The target is NGG1p interacting factor NIF3, with the sequence: MKPTEKVKIQVYCPKSHADEVRLAIGDAGGGIIGNYTYCAFISQGKGYFLPQTGADPYLGEIGRIEEVEEVKIEFVCEKNKVKEVVKAIEKAHPYEEIPMDIFPLCNLDEFKLNEQDS

The starting binder is an antibody Fv, with the variable domains: VH: EVQLVESGGGLVQPGRSLRLSCTASGFTFSDYFMSWVRQAPGKGLEWVAEIHYKDPKYHTEYAESVKGRFTISRDDSKSIVYLQMNSLRTEDTALYYCTRRVRSKGKGPPGGPYFMDVWGKGTTVTVSS VL: DIQMTQSPSSVSASVGDRVTITCRASQSIDYSLNWYQQKPGKAPKLLIYAAKILHSGVPSRFSGSGSGTDFTLTISSLQPEDFASYFCQQSFEKPWTFGGGTKVEME

In silico complex, binder last:
């Protein structure tokens, strides 16, 4: 089977869990770039949310906007590893409803046609 | 009943080694992070080391004061966590507690906090000439 | 590393007194603060997690408040069994760090 295309994944988590989630991603095969493993980019920011009836936050009040210190963990993942990586994130992450986005990636080689013309 | 029982403490000379053990019972040991926390006589608490649950790797982390000298490990089949202490110094003299670290989940932000809900009674390590 | 500064280092109090202990973090830790009680010769016991949530079995005279950098543990009416040392601990970022402790002793 040929190698699958890659995706970019970004996941948000509280800073207290940043290392655990990042390590879980790498353990499951996310963040492989050539001969480098556990590759990820981490940015720090503030998460905002308004809990509604049915939310189960450990803190905060339903109906009040809350602010938390969070990180965004971004990494590249082979498409055929995504299920395993997502499962690993779910195990490590403190939220059951995890804010996570998965983006298809273009292949950079598709944009190098001028070198081939020479 | 959830219990943690430490053993292996004692009197040892500087530069020597000692291995602590912590036997766990009453819970699914392989699902939890385990930690060591120490308390020097008349002093506060200092986190020493932590070991992750298995799946897929037992990652470890250490306080800077012990990194390179101490090694935390676990045997899930026996429900035991270990602390191998090499190159002991007088400042390592303390009561060493084994702890279970809890995380909880929520449906969204803010999620569950980490805390240490089960502590053993500790085992004393004395490092002196 | 996140420094946890706890004050006072000790307090002399009588049964029935209101006791307030403070803990300050060197940076915001949101609500990721725990309080432990330690009686002489015993292991610490968790009292409060997430700054203000009482652990199971903890008497309601204990309460926690605060977020960000400034946190408070309050004992509304001190009981004889409350003479002990109290430690805060941040669980926001490794290494997990503890405050220096507050010894509550009989006046």
């Amino acid at each position: 089977m040929k190698p699958t295309e890659k995706v970019k994944i970004q996941v948000y988590c509280p800073k207290s869990h940043a290392d655990e989630v990042r390590l879980a991603i790498g353990d499951a095969g996310g963040g492989i770039i050539g001969n480098y493993t556990y590759c990820a980019f981490i940015s720090q920011g503030k998460g905002y949310f308004l809990p509604q009836t049915g939310a189960d936050p450990y803190l905060g009040e339903i109906g009040r906007i809350e602010e938390v210190e969070e990180v965004k963990i971004e990494f590249v993942c082979e498409k055929n590893k995504v299920k395993e990586v997502v499962k690993a994130i779910e195990k490590a992450h403190p939220y059951e409803e995890i804010p996570m986005d998965i983006f298809p990636l273009c292949n950079l080689d598709e944009f190098k046609l001028n070198e081939q013309d020479s | 009943e959830v219990q943690l029982v430490e053993s292996g403490g004692g009197l040892v000379q500087p530069g020597r080694s000692l291995r602590l053990s912590c036997t766990a019972s009453g819970f699914t040991f392989s699902d939890y992070f385990m930690s060591w926390v120490r308390q020097a006589p008349g002093k506060g608490l200092e986190w020493v080391a932590e070991i992750h649950y298995k799946d897929p790797k037992y990652h470890t982390e250490y306080a800077e004061s012990v990194k390179g000298r101490f090694t935390i490990s676990r045997d899930d089949s026996k429900s035991i966590v270990y602390l191998q202490m090499n190159s002991l110094r007088t400042e390592d003299t303390a009561l060493y507690y084994c702890t279970r670290r809890v995380r909880s989940k929520g449906k969204g932000p803010p999620g569950g906090p980490y805390f240490m809900d089960v502590w053993g009674k500790g085992t004393t390590v004395t490092v002196s000439s | 590393d996140i420094q946890m500064t706890q004050s006072p280092s000790s307090v002399s109090a009588s049964v029935g007194d209101r006791v307030t202990i403070t803990c300050r973090a060197s940076q915001s830790i949101d609500y990721s603060l725990n309080w432990y009680q330690q009686k002489p010769g015993k292991a610490p016991k968790l009292l409060i997690y997430a700054a203000k949530i009482l652990h199971s079995g903890v008497p309601s005279r204990f309460s926690g408040s605060g977020s960000g950098t400034d946190f408070t543990l309050t004992i509304s009416s001190l009981q004889p069994e409350d003479f002990a040392s109290y430690f805060c601990q941040q669980s926001f970022e490794k290494p997990w760090t503890f405050g220096g402790g507050t010894k509550v002793e009989m006046e």

Residues are numbered sequentially along each chain. The site on the target includes a largely acidic helix carrying His17, Asp19, Glu20 and Asp27, and a second helix that runs through Lys91 into the loop from His93 to Glu96. Phe49, Tyr58, Leu59, Val68 and Tyr95 offer nonpolar surface. None of the binders described here has been made or assayed, and all structures and binding effects are predictions. Each step is compared with the parent sequence, meaning the best design up to that point.

In the first step, heavy-chain P110L is predicted to compromise affinity for the target. The proline lies in CDR-H3 and rests against target Phe49 and Leu59. The variant cannot be placed reliably, so its contacts are unknown. Since leucine is also nonpolar, the loss may reflect a need for proline's compact shape or its restraint on the backbone.

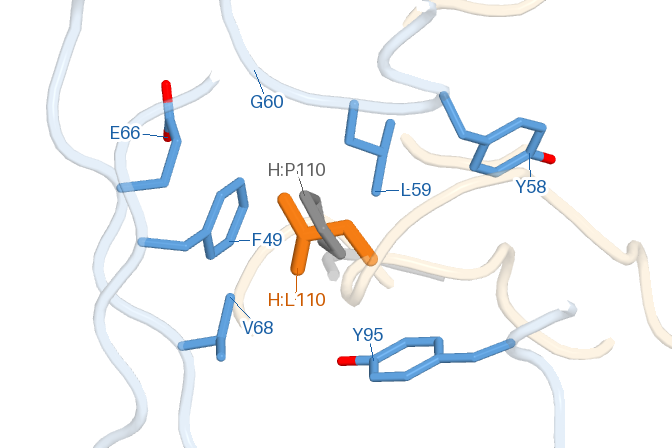
Heavy-chain P110L near target Phe49, Leu59 and Val68, with the old side chain in gray, the new one in orange and target residues in blue. These views use one predicted model apiece and draw its polar contacts as dashes; the description keeps to bonds found in a majority of the models.

The next step combines heavy-chain P109E with light-chain S28A, and the modelled hold on the target is looser. Heavy-chain Pro109 lies against target Phe49 and Tyr95, whereas light-chain Ser28 only grazes target Glu69. No dependable pose emerges for the variant. Burying a carboxylate against aromatic rings is a plausible penalty, although the two substitutions cannot be separated.

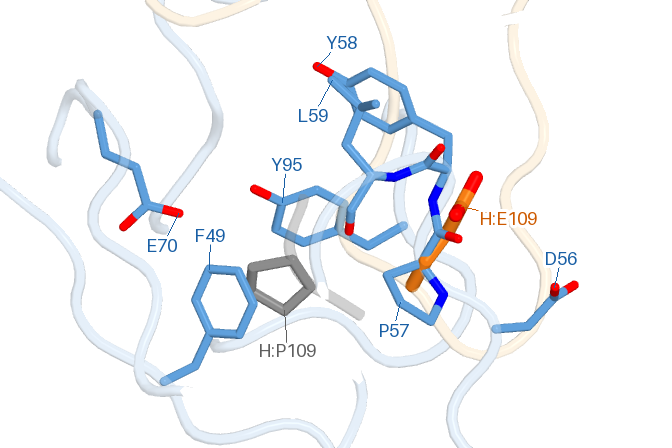
Heavy-chain P109E near target Phe49 and Tyr95, with the variant superposed on the earlier design's pose.

For heavy-chain P56S with light-chain S32N, predicted affinity is improved. In CDR-H2, a proline resting on target Asp27 gives way to a serine that only brushes Asp27 and Glu20. In CDR-L1, the asparagine just reaches target Ser16, where the serine has no steady contact. Elsewhere, heavy-chain Pro110 gains contact with target Val68, and heavy-chain Lys107 loses a backbone hydrogen bond to target Glu97. These changes do not clearly explain the gain. Both substitutions enter the parent sequence.

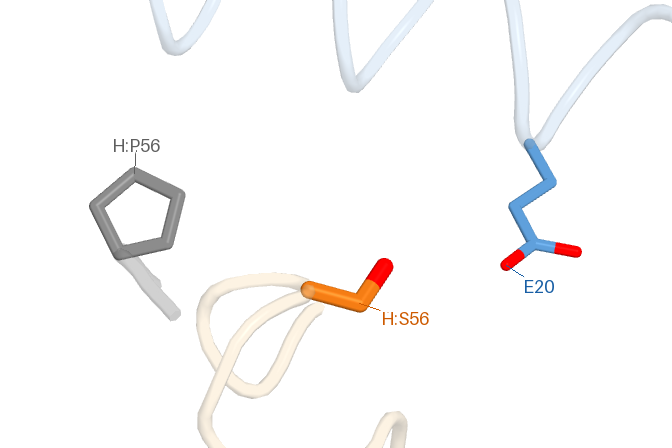
Heavy-chain P56S near target Glu20, with the earlier binder superposed on the variant's pose.

Computationally, the binder carrying light-chain Y49I binds more favorably than the parent sequence. This framework position makes only glancing contact with target Tyr58, whether it holds the aromatic tyrosine or the smaller, branched isoleucine. The contacts therefore offer no reason for the improvement. The substitution is carried forward.

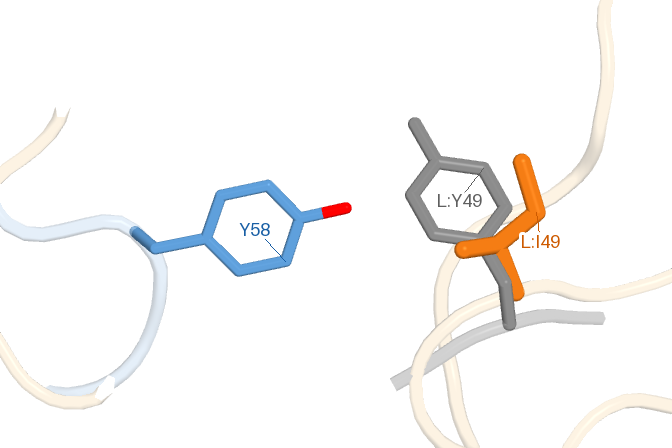
Light-chain Y49I beside target Tyr58.

Together, heavy-chain K107R and light-chain Y31K are predicted to compromise affinity. The CDR-H3 arginine reproduces the contacts of the original lysine, including a salt bridge to target Asp56 and backbone hydrogen bonds to target Pro94 and Glu96. The new CDR-L1 lysine still lies against target Leu59, while light-chain Ala50 loses contact with target Tyr58. A flexible, charged side chain may cover leucine less well than an aromatic ring does, but either substitution could be responsible.

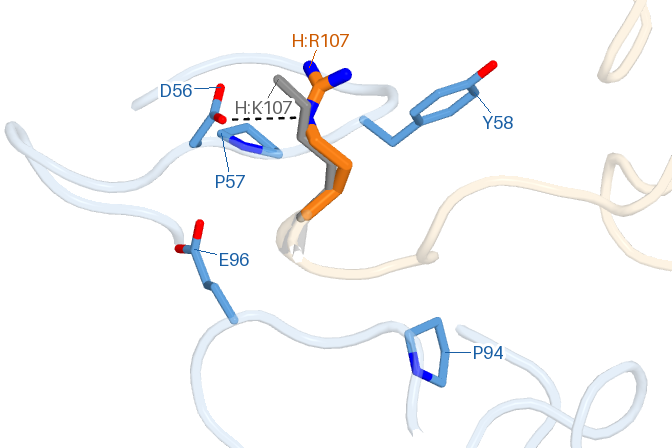
Heavy-chain K107R among target Asp56, Tyr58, Pro94 and Glu96.

With heavy-chain F33K, the computed hold on the target loosens. The CDR-H1 phenylalanine lies against target Glu20, and lysine converts this contact into a salt bridge. Heavy-chain His52 and Tyr53 gain contacts, but heavy-chain His59 no longer rests on target Asp27, and heavy-chain Lys107 loses its backbone bond to target Glu96. The ion pair may not repay the cost of desolvating the lysine and removing the ring.

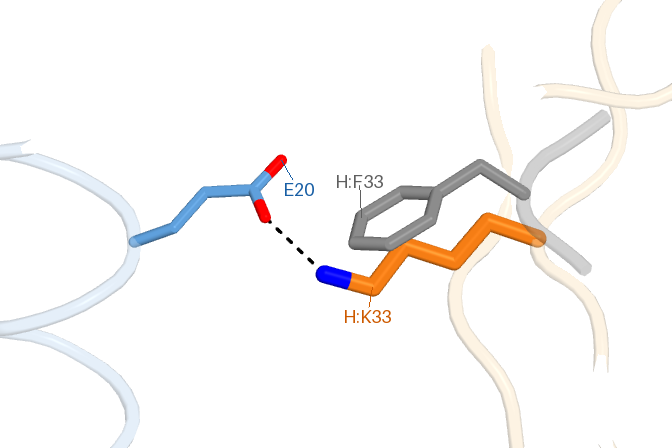
Heavy-chain F33K beside target Glu20.

For heavy-chain Y114S, predicted affinity is essentially unaltered. The CDR-H3 tyrosine lies across target His17 and Glu20 and hydrogen-bonds to the latter, whereas serine scarcely reaches His17. Either those interactions contribute little net energy, or new contacts compensate, such as that of heavy-chain Tyr53 with target Lys91. The parent sequence keeps the tyrosine.

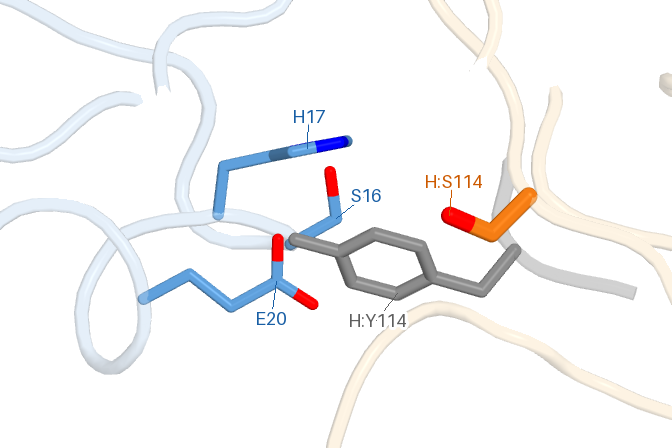
Heavy-chain Y114S near target Ser16, His17 and Glu20.

The binder carrying heavy-chain K57T is computed to bind less favorably than the parent sequence. The CDR-H2 lysine rests against target Asp27, and threonine preserves this contact while adding a hydrogen bond. A positive charge near the acidic helix may be worth more than that neutral bond, even without a defined salt bridge.

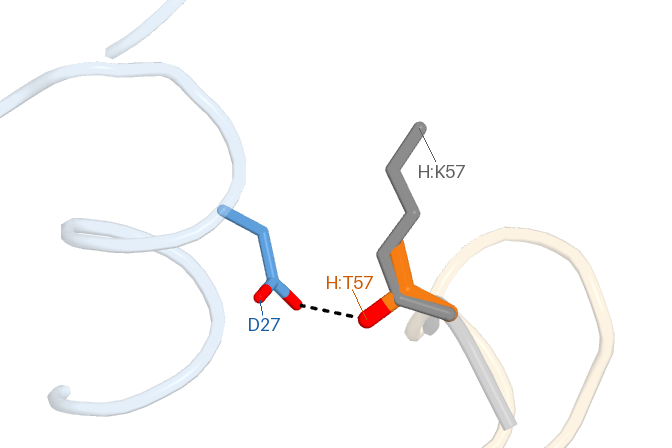
Heavy-chain K57T beside target Asp27.

The paired heavy-chain substitutions P109A and P113F boost predicted affinity. Within CDR-H3, Ala109 keeps the proline's contacts with target Phe49 and Tyr95, while Phe113 extends a contact with target Tyr58 to include Leu59. Heavy-chain Lys105 and Gly112 gain hydrogen bonds to the target backbone at Tyr95 and Pro94, respectively, although heavy-chain Lys107 loses its bond to target Glu96. Broader nonpolar coverage and a resettled loop could both contribute, and neither substitution can be credited alone. Both join the parent sequence.

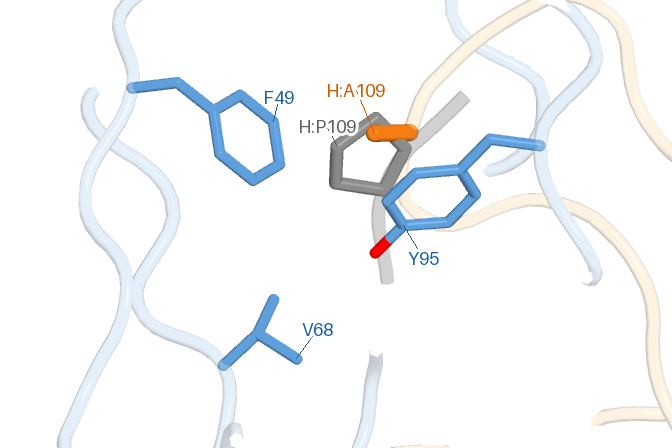
Heavy-chain P109A among target Phe49, Val68 and Tyr95.

The next substitution is heavy-chain G106F, and the modelled hold is far looser. This CDR-H3 glycine forms backbone hydrogen bonds with target Pro94 and Glu96, which phenylalanine gives up to lie against target Tyr58. Heavy-chain Gly112 also loses its bond to target Pro94, and heavy-chain Ala109 leaves target Phe49. The close approach of the two backbones probably depends on the small size or conformational freedom of glycine.

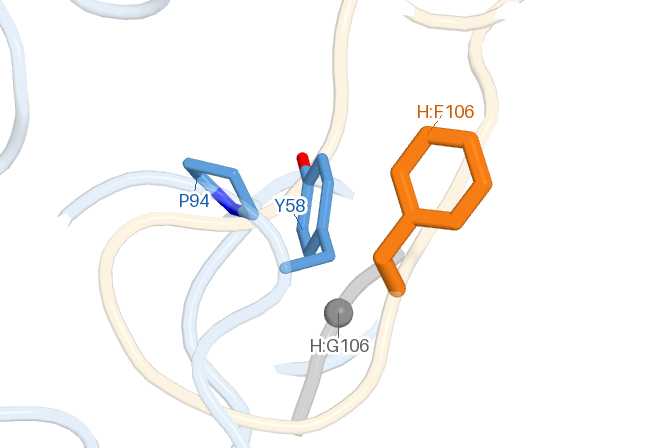
Heavy-chain G106F near target Tyr58 and Pro94.

For light-chain S91N, predicted affinity is severely compromised. Both side chains at this CDR-L3 position merely skim target Ser16, so direct contact does not explain the result. Around target Glu20, however, heavy-chain Arg101 loses its salt bridge and heavy-chain His52 its contact, while heavy-chain Tyr53 gains a hydrogen bond. The larger amide may act indirectly by disturbing the neighboring heavy-chain loops.

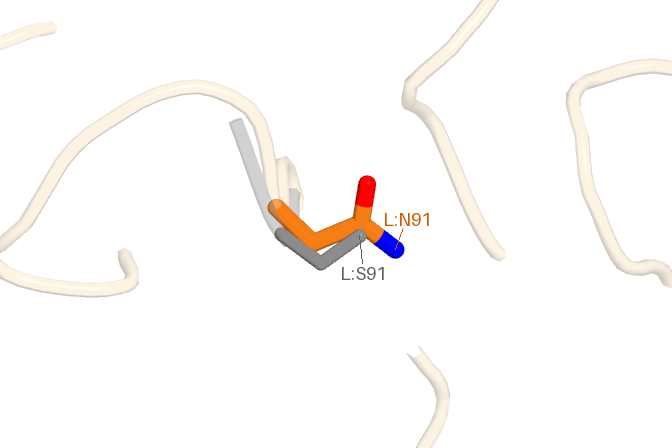
Light-chain S91N, with no target residue close enough to be drawn.

Computationally, the binder carrying heavy-chain S56A and Y114R binds far less favorably than the parent sequence. The serine has only marginal contact with target Asp27, and the tyrosine engages target His17 and Glu20. The variant's placement is too uncertain to interpret. Because Y114S is tolerated in an earlier parent, loss of the ring alone is an unlikely cause. Arginine may fit poorly despite the nearby glutamate, although a contribution from S56A cannot be excluded.

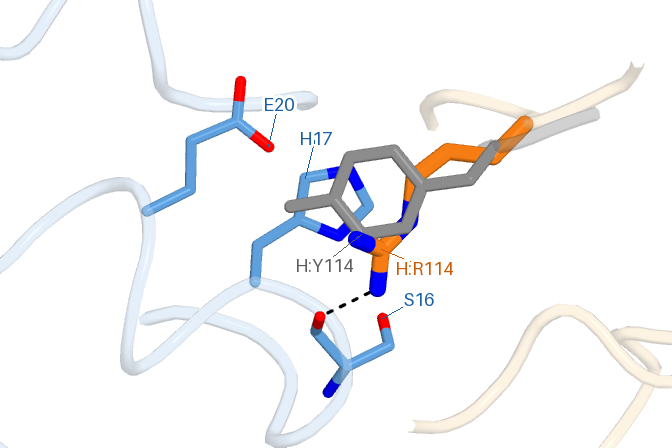
Heavy-chain Y114R near target Ser16, His17 and Glu20.

The light-chain N32Y substitution is expected to weaken affinity. It exchanges a faint contact with target Ser16 for an equally faint one with Pro14. Light-chain Phe92 and Trp96 gain interactions with target Ser16, but heavy-chain Arg103 and Tyr114 no longer lie against target Ala92 and Glu20, respectively. The bulky ring may shift the interface while adding little contact of its own.

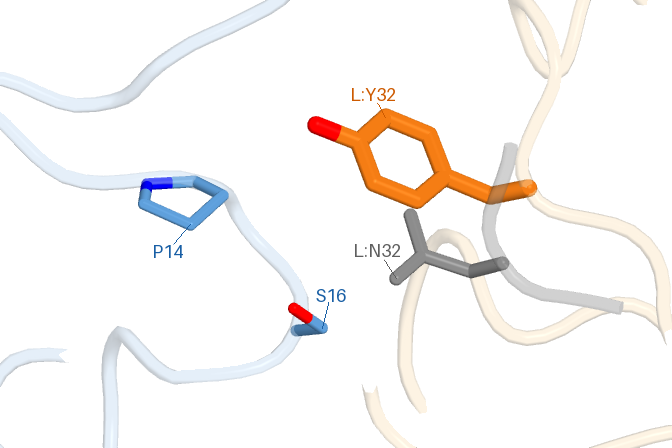
Light-chain N32Y near target Pro14 and Ser16.

Heavy-chain K54Y, combined with the heavy-chain reversion A109P, gives a looser predicted hold. The CDR-H2 lysine has no steady partner, whereas tyrosine hydrogen-bonds to target Glu20 and touches Ala24 and Ala92. Proline meets target Phe49 and Tyr95 just as alanine does. Heavy-chain His52 and Arg103 lose their respective contacts with target Glu20 and Ala92, so the tyrosine may displace existing interactions. The restored proline may also constrain CDR-H3, and the step does not distinguish these explanations.

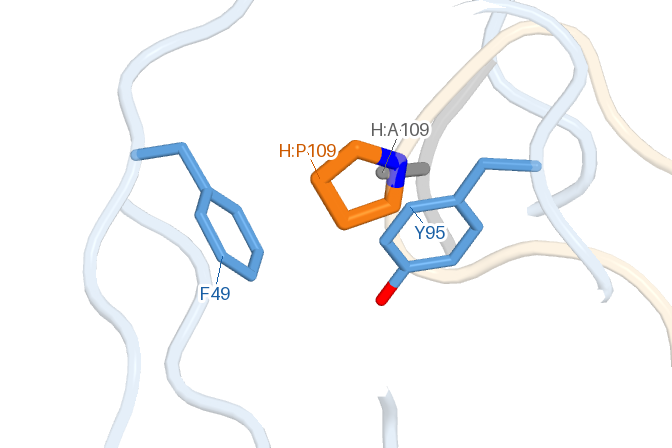
Heavy-chain A109P beside target Phe49 and Tyr95.

For heavy-chain P110M with light-chain Y31R, computed affinity is greatly reduced. Methionine keeps the proline's contacts with target Phe49 and Leu59 and also reaches Val68. Arginine gives up the tyrosine's contact with target Leu59 for a salt bridge to Glu66. Neither effect is isolated, but the result agrees with earlier steps in suggesting that this nonpolar patch suits the two rings better than flexible side chains.

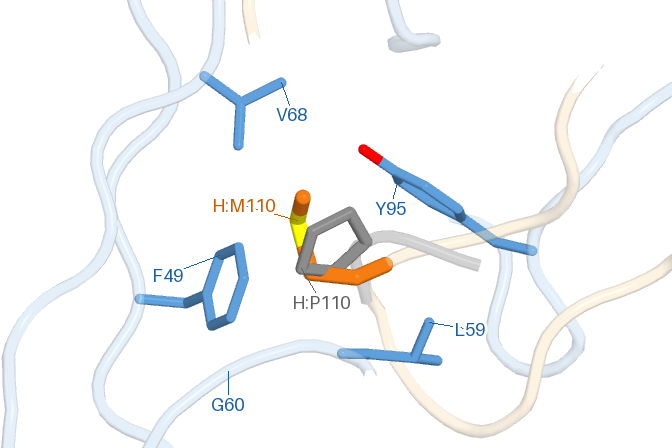
Heavy-chain P110M among target Phe49, Leu59, Val68 and Tyr95.

The binder carrying heavy-chain H59L and R103W is modelled as binding much less favorably than the parent sequence. The CDR-H2 histidine lies on target Leu23 and hydrogen-bonds to Asp27, while the CDR-H3 arginine forms a salt bridge with target Glu20 and touches Ala92. The variant yields no trustworthy pose. Leucine cannot supply that hydrogen bond, nor tryptophan the charge, so the pair probably complements the acidic helix poorly.

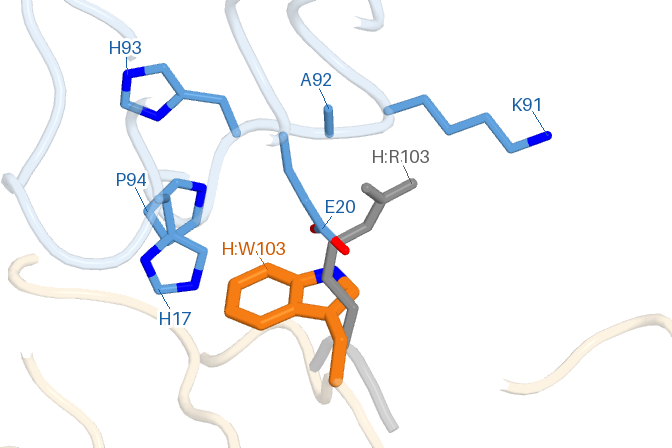
Heavy-chain R103W near target His17, Glu20, Lys91 and Ala92.

The best design overall is that of the ninth step, which carries heavy-chain P56S, P109A and P113F with light-chain S32N and Y49I. It is predicted to bind far better than the starting binder, and its interface is modelled with moderate confidence.

Its sequence is: VH: EVQLVESGGGLVQPGRSLRLSCTASGFTFSDYFMSWVRQAPGKGLEWVAEIHYKDSKYHTEYAESVKGRFTISRDDSKSIVYLQMNSLRTEDTALYYCTRRVRSKGKGAPGGFYFMDVWGKGTTVTVSS VL: DIQMTQSPSSVSASVGDRVTITCRASQSIDYNLNWYQQKPGKAPKLLIIAAKILHSGVPSRFSGSGSGTDFTLTISSLQPEDFASYFCQQSFEKPWTFGGGTKVEME

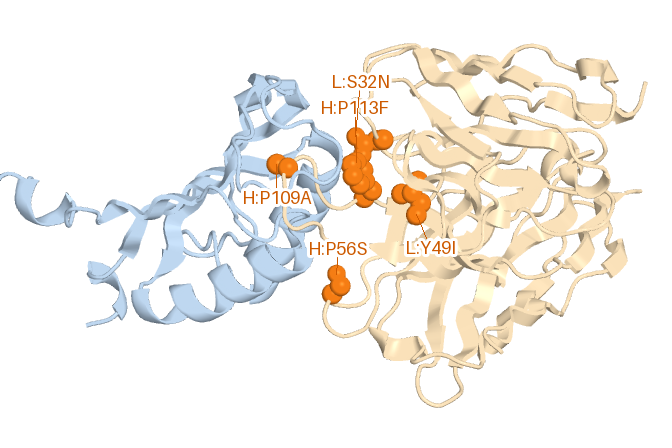
The whole final complex, with the target in pale blue, the binder in pale orange and the side chains that differ from the start as orange spheres.

Taken together, the predictions favor a binder whose CDR-H3 pairs closely with the target backbone from Pro94 to Glu96, with glycine at heavy-chain position 106. Over target Phe49, Tyr58, Leu59 and Tyr95, they favor compact nonpolar or aromatic side chains: heavy-chain Pro110 and, on the evidence of paired substitutions, heavy-chain Ala109 and Phe113 and light-chain Tyr31. Isoleucine is preferred to tyrosine at light-chain position 49, on the edge of this patch. Along the acidic helix, the preferred arrangement keeps heavy-chain Phe33 against target Glu20 and heavy-chain Lys57 near target Asp27. Heavy-chain His59, Arg101 and Arg103 supply further polar and cationic partners, although their individual contributions are not isolated, while heavy-chain position 114 tolerates serine.

The predictions disfavor added bulk at heavy-chain Gly106 and at light-chain Ser91 and Asn32, even though the latter two hardly touch the target. Less directly, they disfavor charged residues on the nonpolar patch. A new salt bridge or hydrogen bond is not sufficient grounds for a substitution, since several variants gain one and still lose predicted affinity.